# Designing a Minibinder for a Niastella Cytochrome c Domain-Containing Protein

Target, a cytochrome c domain-containing protein from Niastella: MVKKALIMAFLMANSCWLVFAQNNSLAQSMKRGQEVFNATCIVCHKENGQGQPGVYPPLANSDFLLKDSKRAIGIVLNGLNGEITVNGKIYNLDMPAQKQLTDQQVTDVLNFVRNSWGNKSKPVNVKQVIAARK

Starting binder: DPLEFHRRYARAQRAYNEFLDRGGDGDEARRIARQYLEVYQALRRSMDREGDVPEEVLRAVDARIELYQELLR

The predicted pose of the binder on its target:
Amino acid sequence: MVKKALIMAFLMANSCWLVFAQNNSLAQSMKRGQEVFNATCIVCHKENGQGQPGVYPPLANSDFLLKDSKRAIGIVLNGLNGEITVNGKIYNLDMPAQKQLTDQQVTDVLNFVRNSWGNKSKPVNVKQVIAARK
Amino acid sequence: DPLEFHRRYARAQRAYNEFLDRGGDGDEARRIARQYLEVYQALRRSMDREGDVPEEVLRAVDARIELYQELLR
């Protein structure tokens, strides 16, 4: 029961399997990112990125999410503590780091959320995530 | 209660983050998987009581429950 296979399965179950081919068109990144979002983020931020009033900030049409891609990367990698303002409303519920996500998964989920639900932004590339993880 | 779910989810996620940082054995991995399973099962029961949860959210929660049940088999 306590074997390398169990540990491997635990780690793989929380990771995207596909590591080949960095087809980094925004559309392809967003498709992979939606899978990450549905597996990890959707329960809190909801299916349309609307969040939950007073609890989870929206990702849809989010001034906070769009203003600073480096900050967005850092929040996924390291978590968020403290008060933030999103579209003029205050949120103060901690978001834990998502350390199980690979650099490519962080890249892809950010491209998905930052270009969905009325959001438009410049693509994040995996080099930016690699640099932030250091 | 979204705050109760969040507290339990965040606790499980922080335990997993520490496991990823320092490593651990299969017993620790199983304990973390059980924490997640309990959180998602409680969430699923709450969603059943409410009855109007979007299908995509239901599928995501059910997939997580199945995943952790498989790991614990």
């Amino acid at each position: 029961m306590v074997k390398k296979a169990l540990i491997m399965a635990f780690l793989m179950a929380n990771s995207c399997w596909l590591v080949f081919a960095q087809n980094n068109s925004l559309a392809q990144s967003m498709k992979r990112g939606q899978e990450v979002f549905n597996a990890t983020c959707i329960v809190c931020h909801k299916e349309n990125g609307q969040g939950q009033p007073g609890v989870y900030p929206p990702l849809a049409n989010s001034d906070f999410l769009l203003k600073d891609s480096k900050r967005a990367i850092g929040i996924v990698l390291n978590g968020l503590n403290g008060e933030i303002t999103v579209n003029g409303k205050i949120y103060n519920l901690d978001m834990p780091a998502q350390k199980q996500l690979t650099d490519q998964q962080v890249t892809d989920v950010l491209n998905f959320v930052r270009n969905s639900w009325g959001n438009k932004s410049k693509p994040v590339n995996v080099k930016q995530v690699i640099a932030a993880r250091k | 209660d979204p705050l109760e779910f969040h507290r339990r989810y965040a606790r499980a996620q922080r335990a997993y983050n520490e496991f990823l940082d320092r490593g651990g054995d299969g017993d620790e991995a199983r304990r973390i998987a059980r924490q997640y399973l309990e959180v998602y099962q409680a969430l699923r029961r709450s969603m059943d009581r409410e009855g109007d949860v979007p299908e995509e959210v239901l599928r995501a929660v059910d997939a997580r429950i199945e995943l952790y049940q498989e790991l614990l088999r």

All structures and binding outcomes described here were predicted by computation, and none was measured.

## 1. F5A

In the binder's first helix, F5 packed against target V43. Replacing it with alanine gave a predicted loss. A5 only grazed target Y56, and new contacts elsewhere did not compensate. A methyl group was probably too short to cover the hydrophobic valine.

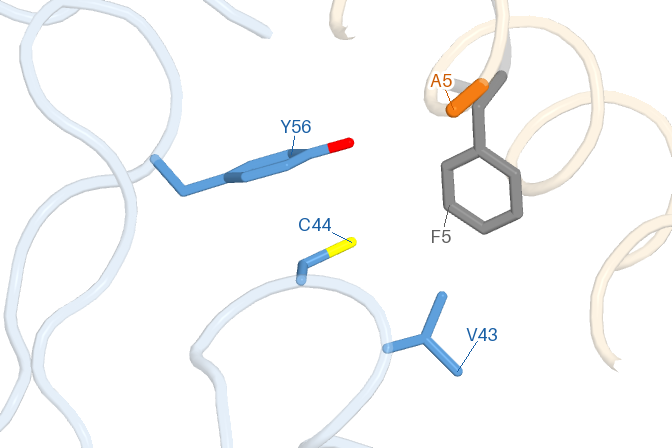
F5A near target V43, C44 and Y56, with the old side chain in gray, the new one in orange and target residues in blue. Dashes in these pictures mark polar contacts in a single prediction; the text counts only contacts that most of the models share.

## 2. Q13F

Binder Q13, midway along helix 1, packed on target P96 and hydrogen-bonded to Q100 and the backbone of A97. With phenylalanine there, the variant came out far behind in the prediction. It could not be placed reliably on the target. A phenyl ring cannot replace an amide's hydrogen bonds, which may explain the loss.

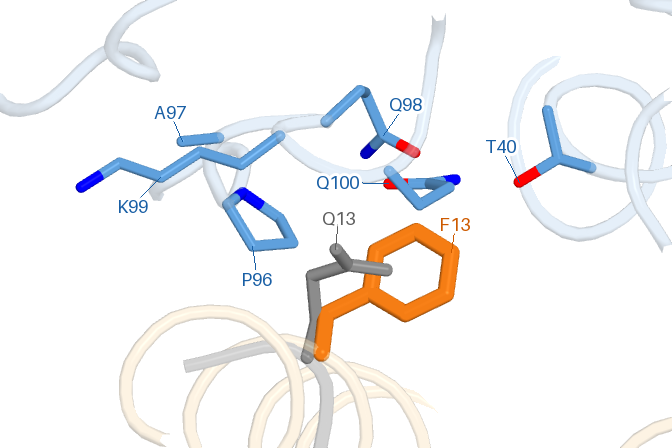
Q13F with target T40 and P96 through Q100.

## 3. A10D

Binder A10, in helix 1, lightly touched target P96. Mutation to aspartate was computed to be unfavorable. D10 kept the same faint contact and found no polar partner, so its charge may have been poorly accommodated beside the nonpolar proline ring.

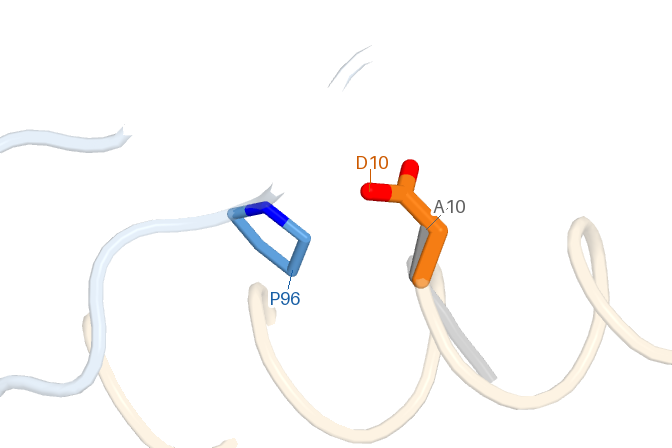
A10D beside target P96.

## 4. E56Y

In helix 3, binder E56 brushed target I42 and E47. Tyrosine left the prediction about level, and the mutation was not retained. The new ring only skimmed target N38, while binder V57 picked up packing on target E47. One marginal contact had apparently replaced another.

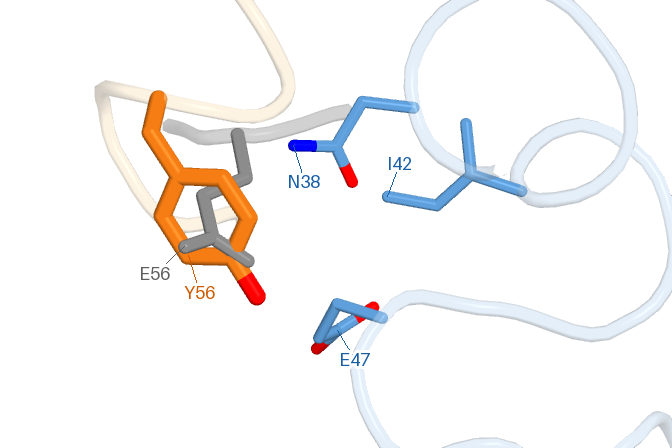
E56Y with target N38, I42 and E47.

## 5. R14Q and N17L

Two residues of binder helix 1 changed together. R14 had no persistent target contact, whereas N17 packed on target K99 and hydrogen-bonded to the backbone of A97 and K99. The result was a large predicted loss.

Q14 remained unengaged. L17 packed on target A97 and Q100 but could not hydrogen-bond, and binder L20 and D21 lost their packing and salt bridge, respectively, with target K99. Position 17 was the likelier cause, although the variant did not separate the mutations.

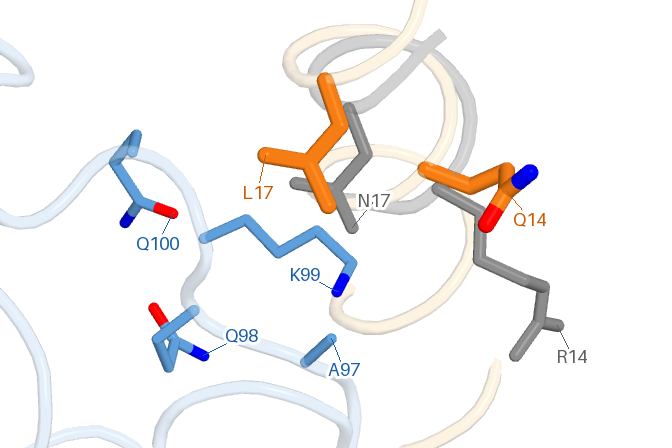
N17L and R14Q with target A97, Q98, K99 and Q100.

## 6. F19G

Binder F19, late in helix 1, made no lasting contact with the target. Glycine in its place was computed to be strongly unfavorable. G19 made none either, so the contacts did not explain the result. Exchanging a large ring for a poor helix former may have weakened the binder's own fold.

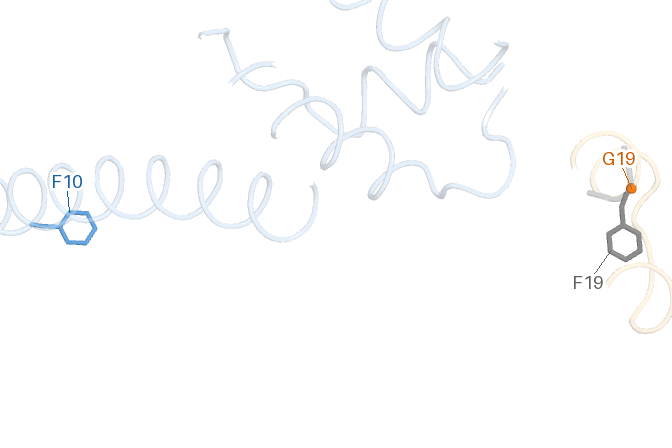
F19G with target F10.

## 7. Q13E

Glutamate replaced binder Q13, which lay against target P96 and bonded to Q100 and the A97 backbone. The variant fell far behind the parent in the prediction, and its position on the target was uncertain. Glutamate has nearly the shape of glutamine but is charged and cannot donate hydrogen bonds, suggesting that shape alone was insufficient.

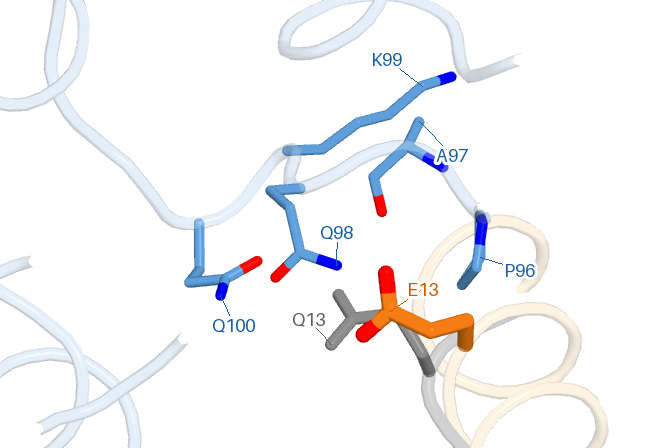
Q13E, laid onto the parent's pose, with target P96 through Q100.

## 8. Q13R and E56D

This variant altered both binder Q13, the partner of target P96, A97 and Q100, and binder E56, which grazed target I42 and E47. A large loss was predicted.

R13 still packed on target P96 and bonded to T40, Q98 and Q100, but the bond to the A97 backbone was gone. D56 only brushed target Q34. The new hydrogen bonds may have been poor substitutes for the original geometry, though a contribution from E56D could not be excluded.

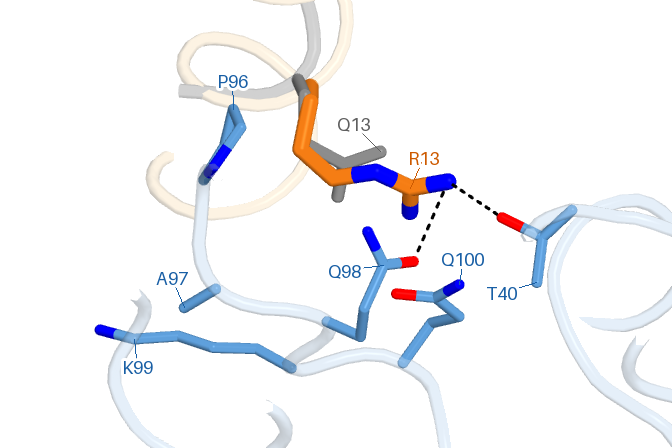
Q13R with target T40 and P96 through Q100.

## 9. N17S

Binder N17, which bonded to the backbone of target A97 and K99, was now changed alone, to serine. This mutation was computed to be highly unfavorable. S17 still packed on target K99 but made neither hydrogen bond. Together with the leucine variant, this suggested that the site needed both the reach and the polarity of asparagine.

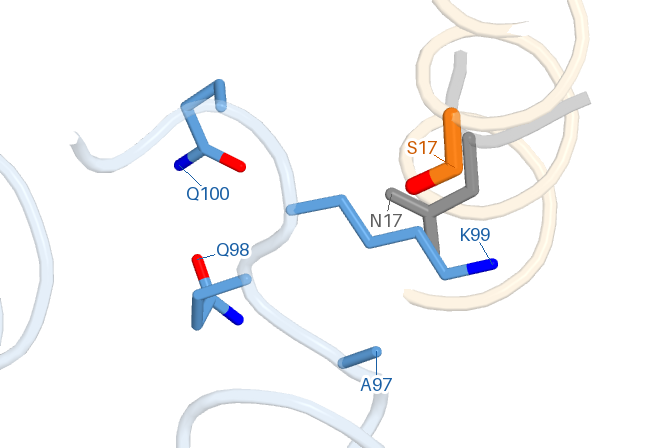
N17S with target A97, Q98, K99 and Q100.

## 10. A29L

Binder A29 sat in helix 2 without a regular target partner. Leucine produced essentially no predicted change and was not carried forward. L29 also stayed out of contact. Hydrogen bonds appeared from binder H6 to target D94 and from binder R64 to target T40, without evident benefit.

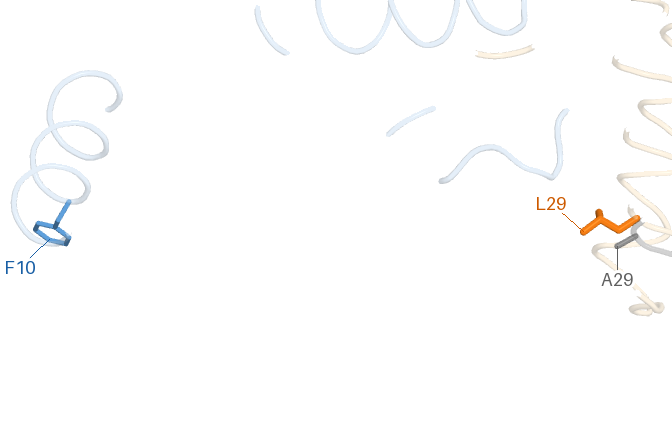
A29L with target F10.

## 11. L20F

Near the end of helix 1, binder L20 packed on target K99 and Q100. The phenylalanine variant came out behind in the prediction. F20 retained K99 but lost Q100, and a new bond between binder E56 and target Q34 did not make up the difference. Leucine's shape probably fitted the two target side chains better.

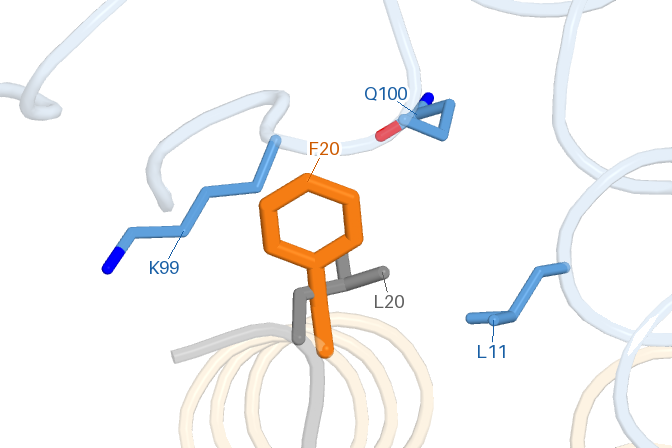
L20F with target L11, K99 and Q100.

## 12. P2I

At the start of helix 1, binder P2 packed on target Q52 and V55. Isoleucine gave a predicted gain, and this variant became the parent. I2 preserved both contacts and added target Y56. Its branched hydrocarbon chain probably covered more of this largely nonpolar patch than the compact proline could.

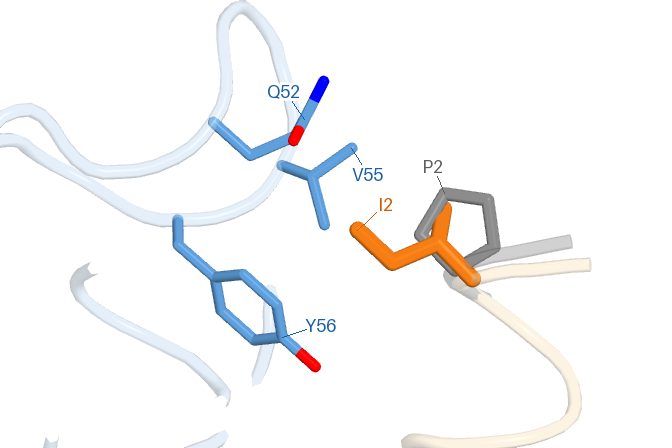
P2I with target Q52, V55 and Y56.

## 13. I2F and V61A

Binder I2 now lay against target Q52, V55 and Y56, while binder V61, in helix 3, just reached target V43. Changing them to phenylalanine and alanine was computed to be unfavorable.

F2 lost target Y56, and A61 had no consistent contact, although binder Y40 and L43 gained packing on target V43. Either mutation could have been responsible, but the larger ring evidently reached less of the patch than isoleucine.

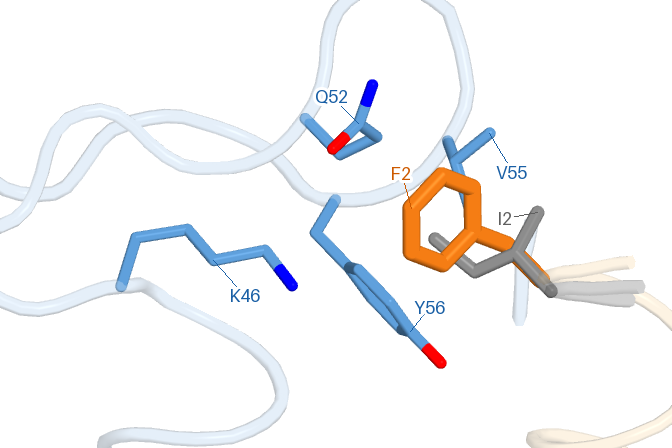
I2F with target K46, Q52, V55 and Y56.

## 14. Q13L

Leucine was placed at binder position 13, where glutamine combined packing on target P96 with bonds to A97 and Q100. The predicted loss was large.

L13 kept only the packing. Binder N17 also lost its packing on target A97 and its bond to the K99 backbone, and a salt bridge present in this parent, from binder R14 to target D94, disappeared. Binder Y9 and Y40 made new contacts around target A39, T40 and V43. Across all the substitutions at position 13, the neutral amide appeared to be what anchored this region.

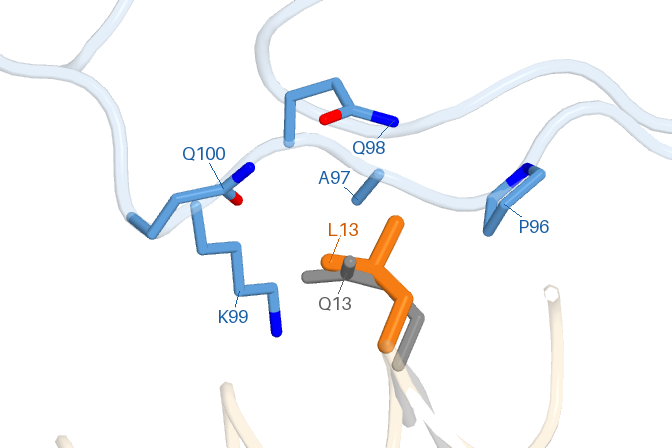
Q13L with target P96 through Q100.

## 15. D25L

Binder D25 lay in the loop between helices 1 and 2, with no stable target contact. With leucine, the variant finished far behind in the prediction. L25 was equally unengaged, so the interface offered no explanation. Aspartate often stabilizes turns and helix starts, and may have done so here.

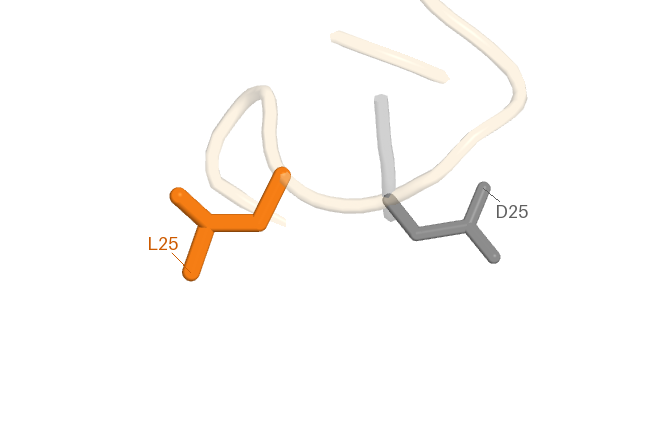
D25L, with the old binder laid onto the new pose and no target residue close enough to be drawn.

## 16. L20I and D27S

Binder L20 rested on target K99 and Q100, while binder D27, in helix 2, had no sustained contact. Isoleucine and serine together brought a predicted loss. I20 only grazed target K99, and S27 stayed clear. As with phenylalanine, the packing on target Q100 was lost, which pointed to a poorer fit at position 20 without isolating it as the cause.

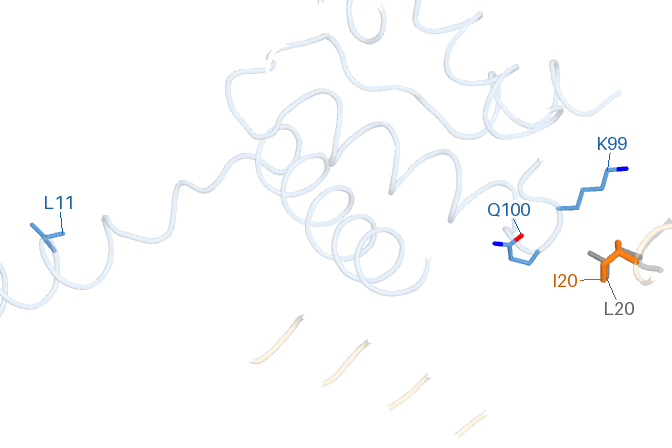
L20I with target L11, K99 and Q100.

## 17. E56K and V57I

In helix 3 of the parent, E56 packed on target E47 and V57 on target I42. The lysine and isoleucine variant came out ahead in the prediction, and both mutations were kept.

K56 packed on target I42 and E47, and I57 on target I42 and K46. Lysine removed a like charge next to target E47, although no salt bridge was seen, and isoleucine added hydrophobic reach. Either or both may have helped.

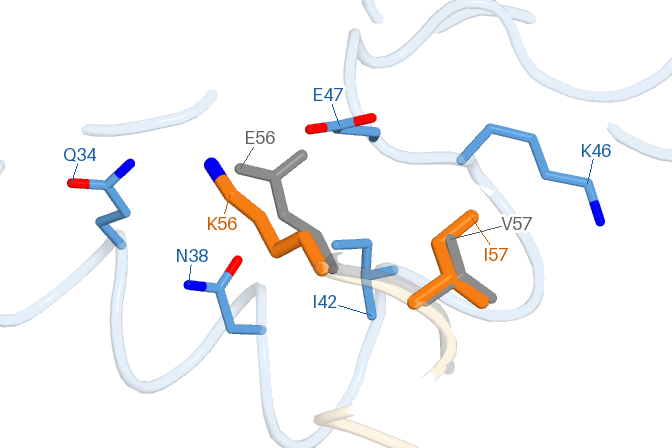
E56K and V57I with target Q34, N38, I42, K46 and E47.

## The final design

The best design carried P2I, E56K and V57I. It came out far ahead of the starting binder in the prediction, with a confidently modelled interface.

Final binder: DILEFHRRYARAQRAYNEFLDRGGDGDEARRIARQYLEVYQALRRSMDREGDVPEKILRAVDARIELYQELLR

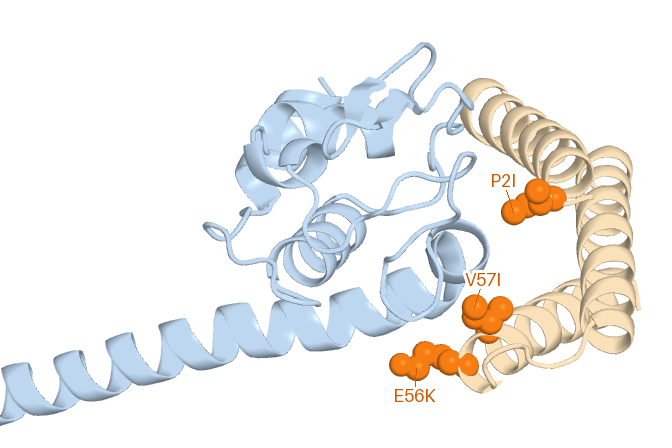
The final complex, with the target in pale blue, the binder in pale orange and side chains that differ from the start as orange spheres.

## What the target favors

The predictions favored a binder whose first helix presented neutral amides to the target's P96 to Q100 loop. Binder Q13 and N17 bonded to its backbone, and every variant replacing either suffered a large predicted loss. Binder H6, Y9, R14 and D21 supplied further polar contacts with target Y56, D94, Q98 and K99, as did binder R64 with target A39, though their individual contributions were not tested.

Around these bonds, the predictions favored closely fitted nonpolar side chains: binder I2 on target Q52, V55 and Y56, binder F5 on target V43, binder A10 beside target P96, and binder L20 on target K99 and Q100. In helix 3, they favored K56 and I57 as a pair against target I42, K46 and E47.

The predictions argued against aspartate at binder position 10, truncation at position 5, and assuming that a larger ring would pack better at position 2 or 20. They also favored preserving binder F19 and D25, which lacked steady target contacts but may have supported the fold.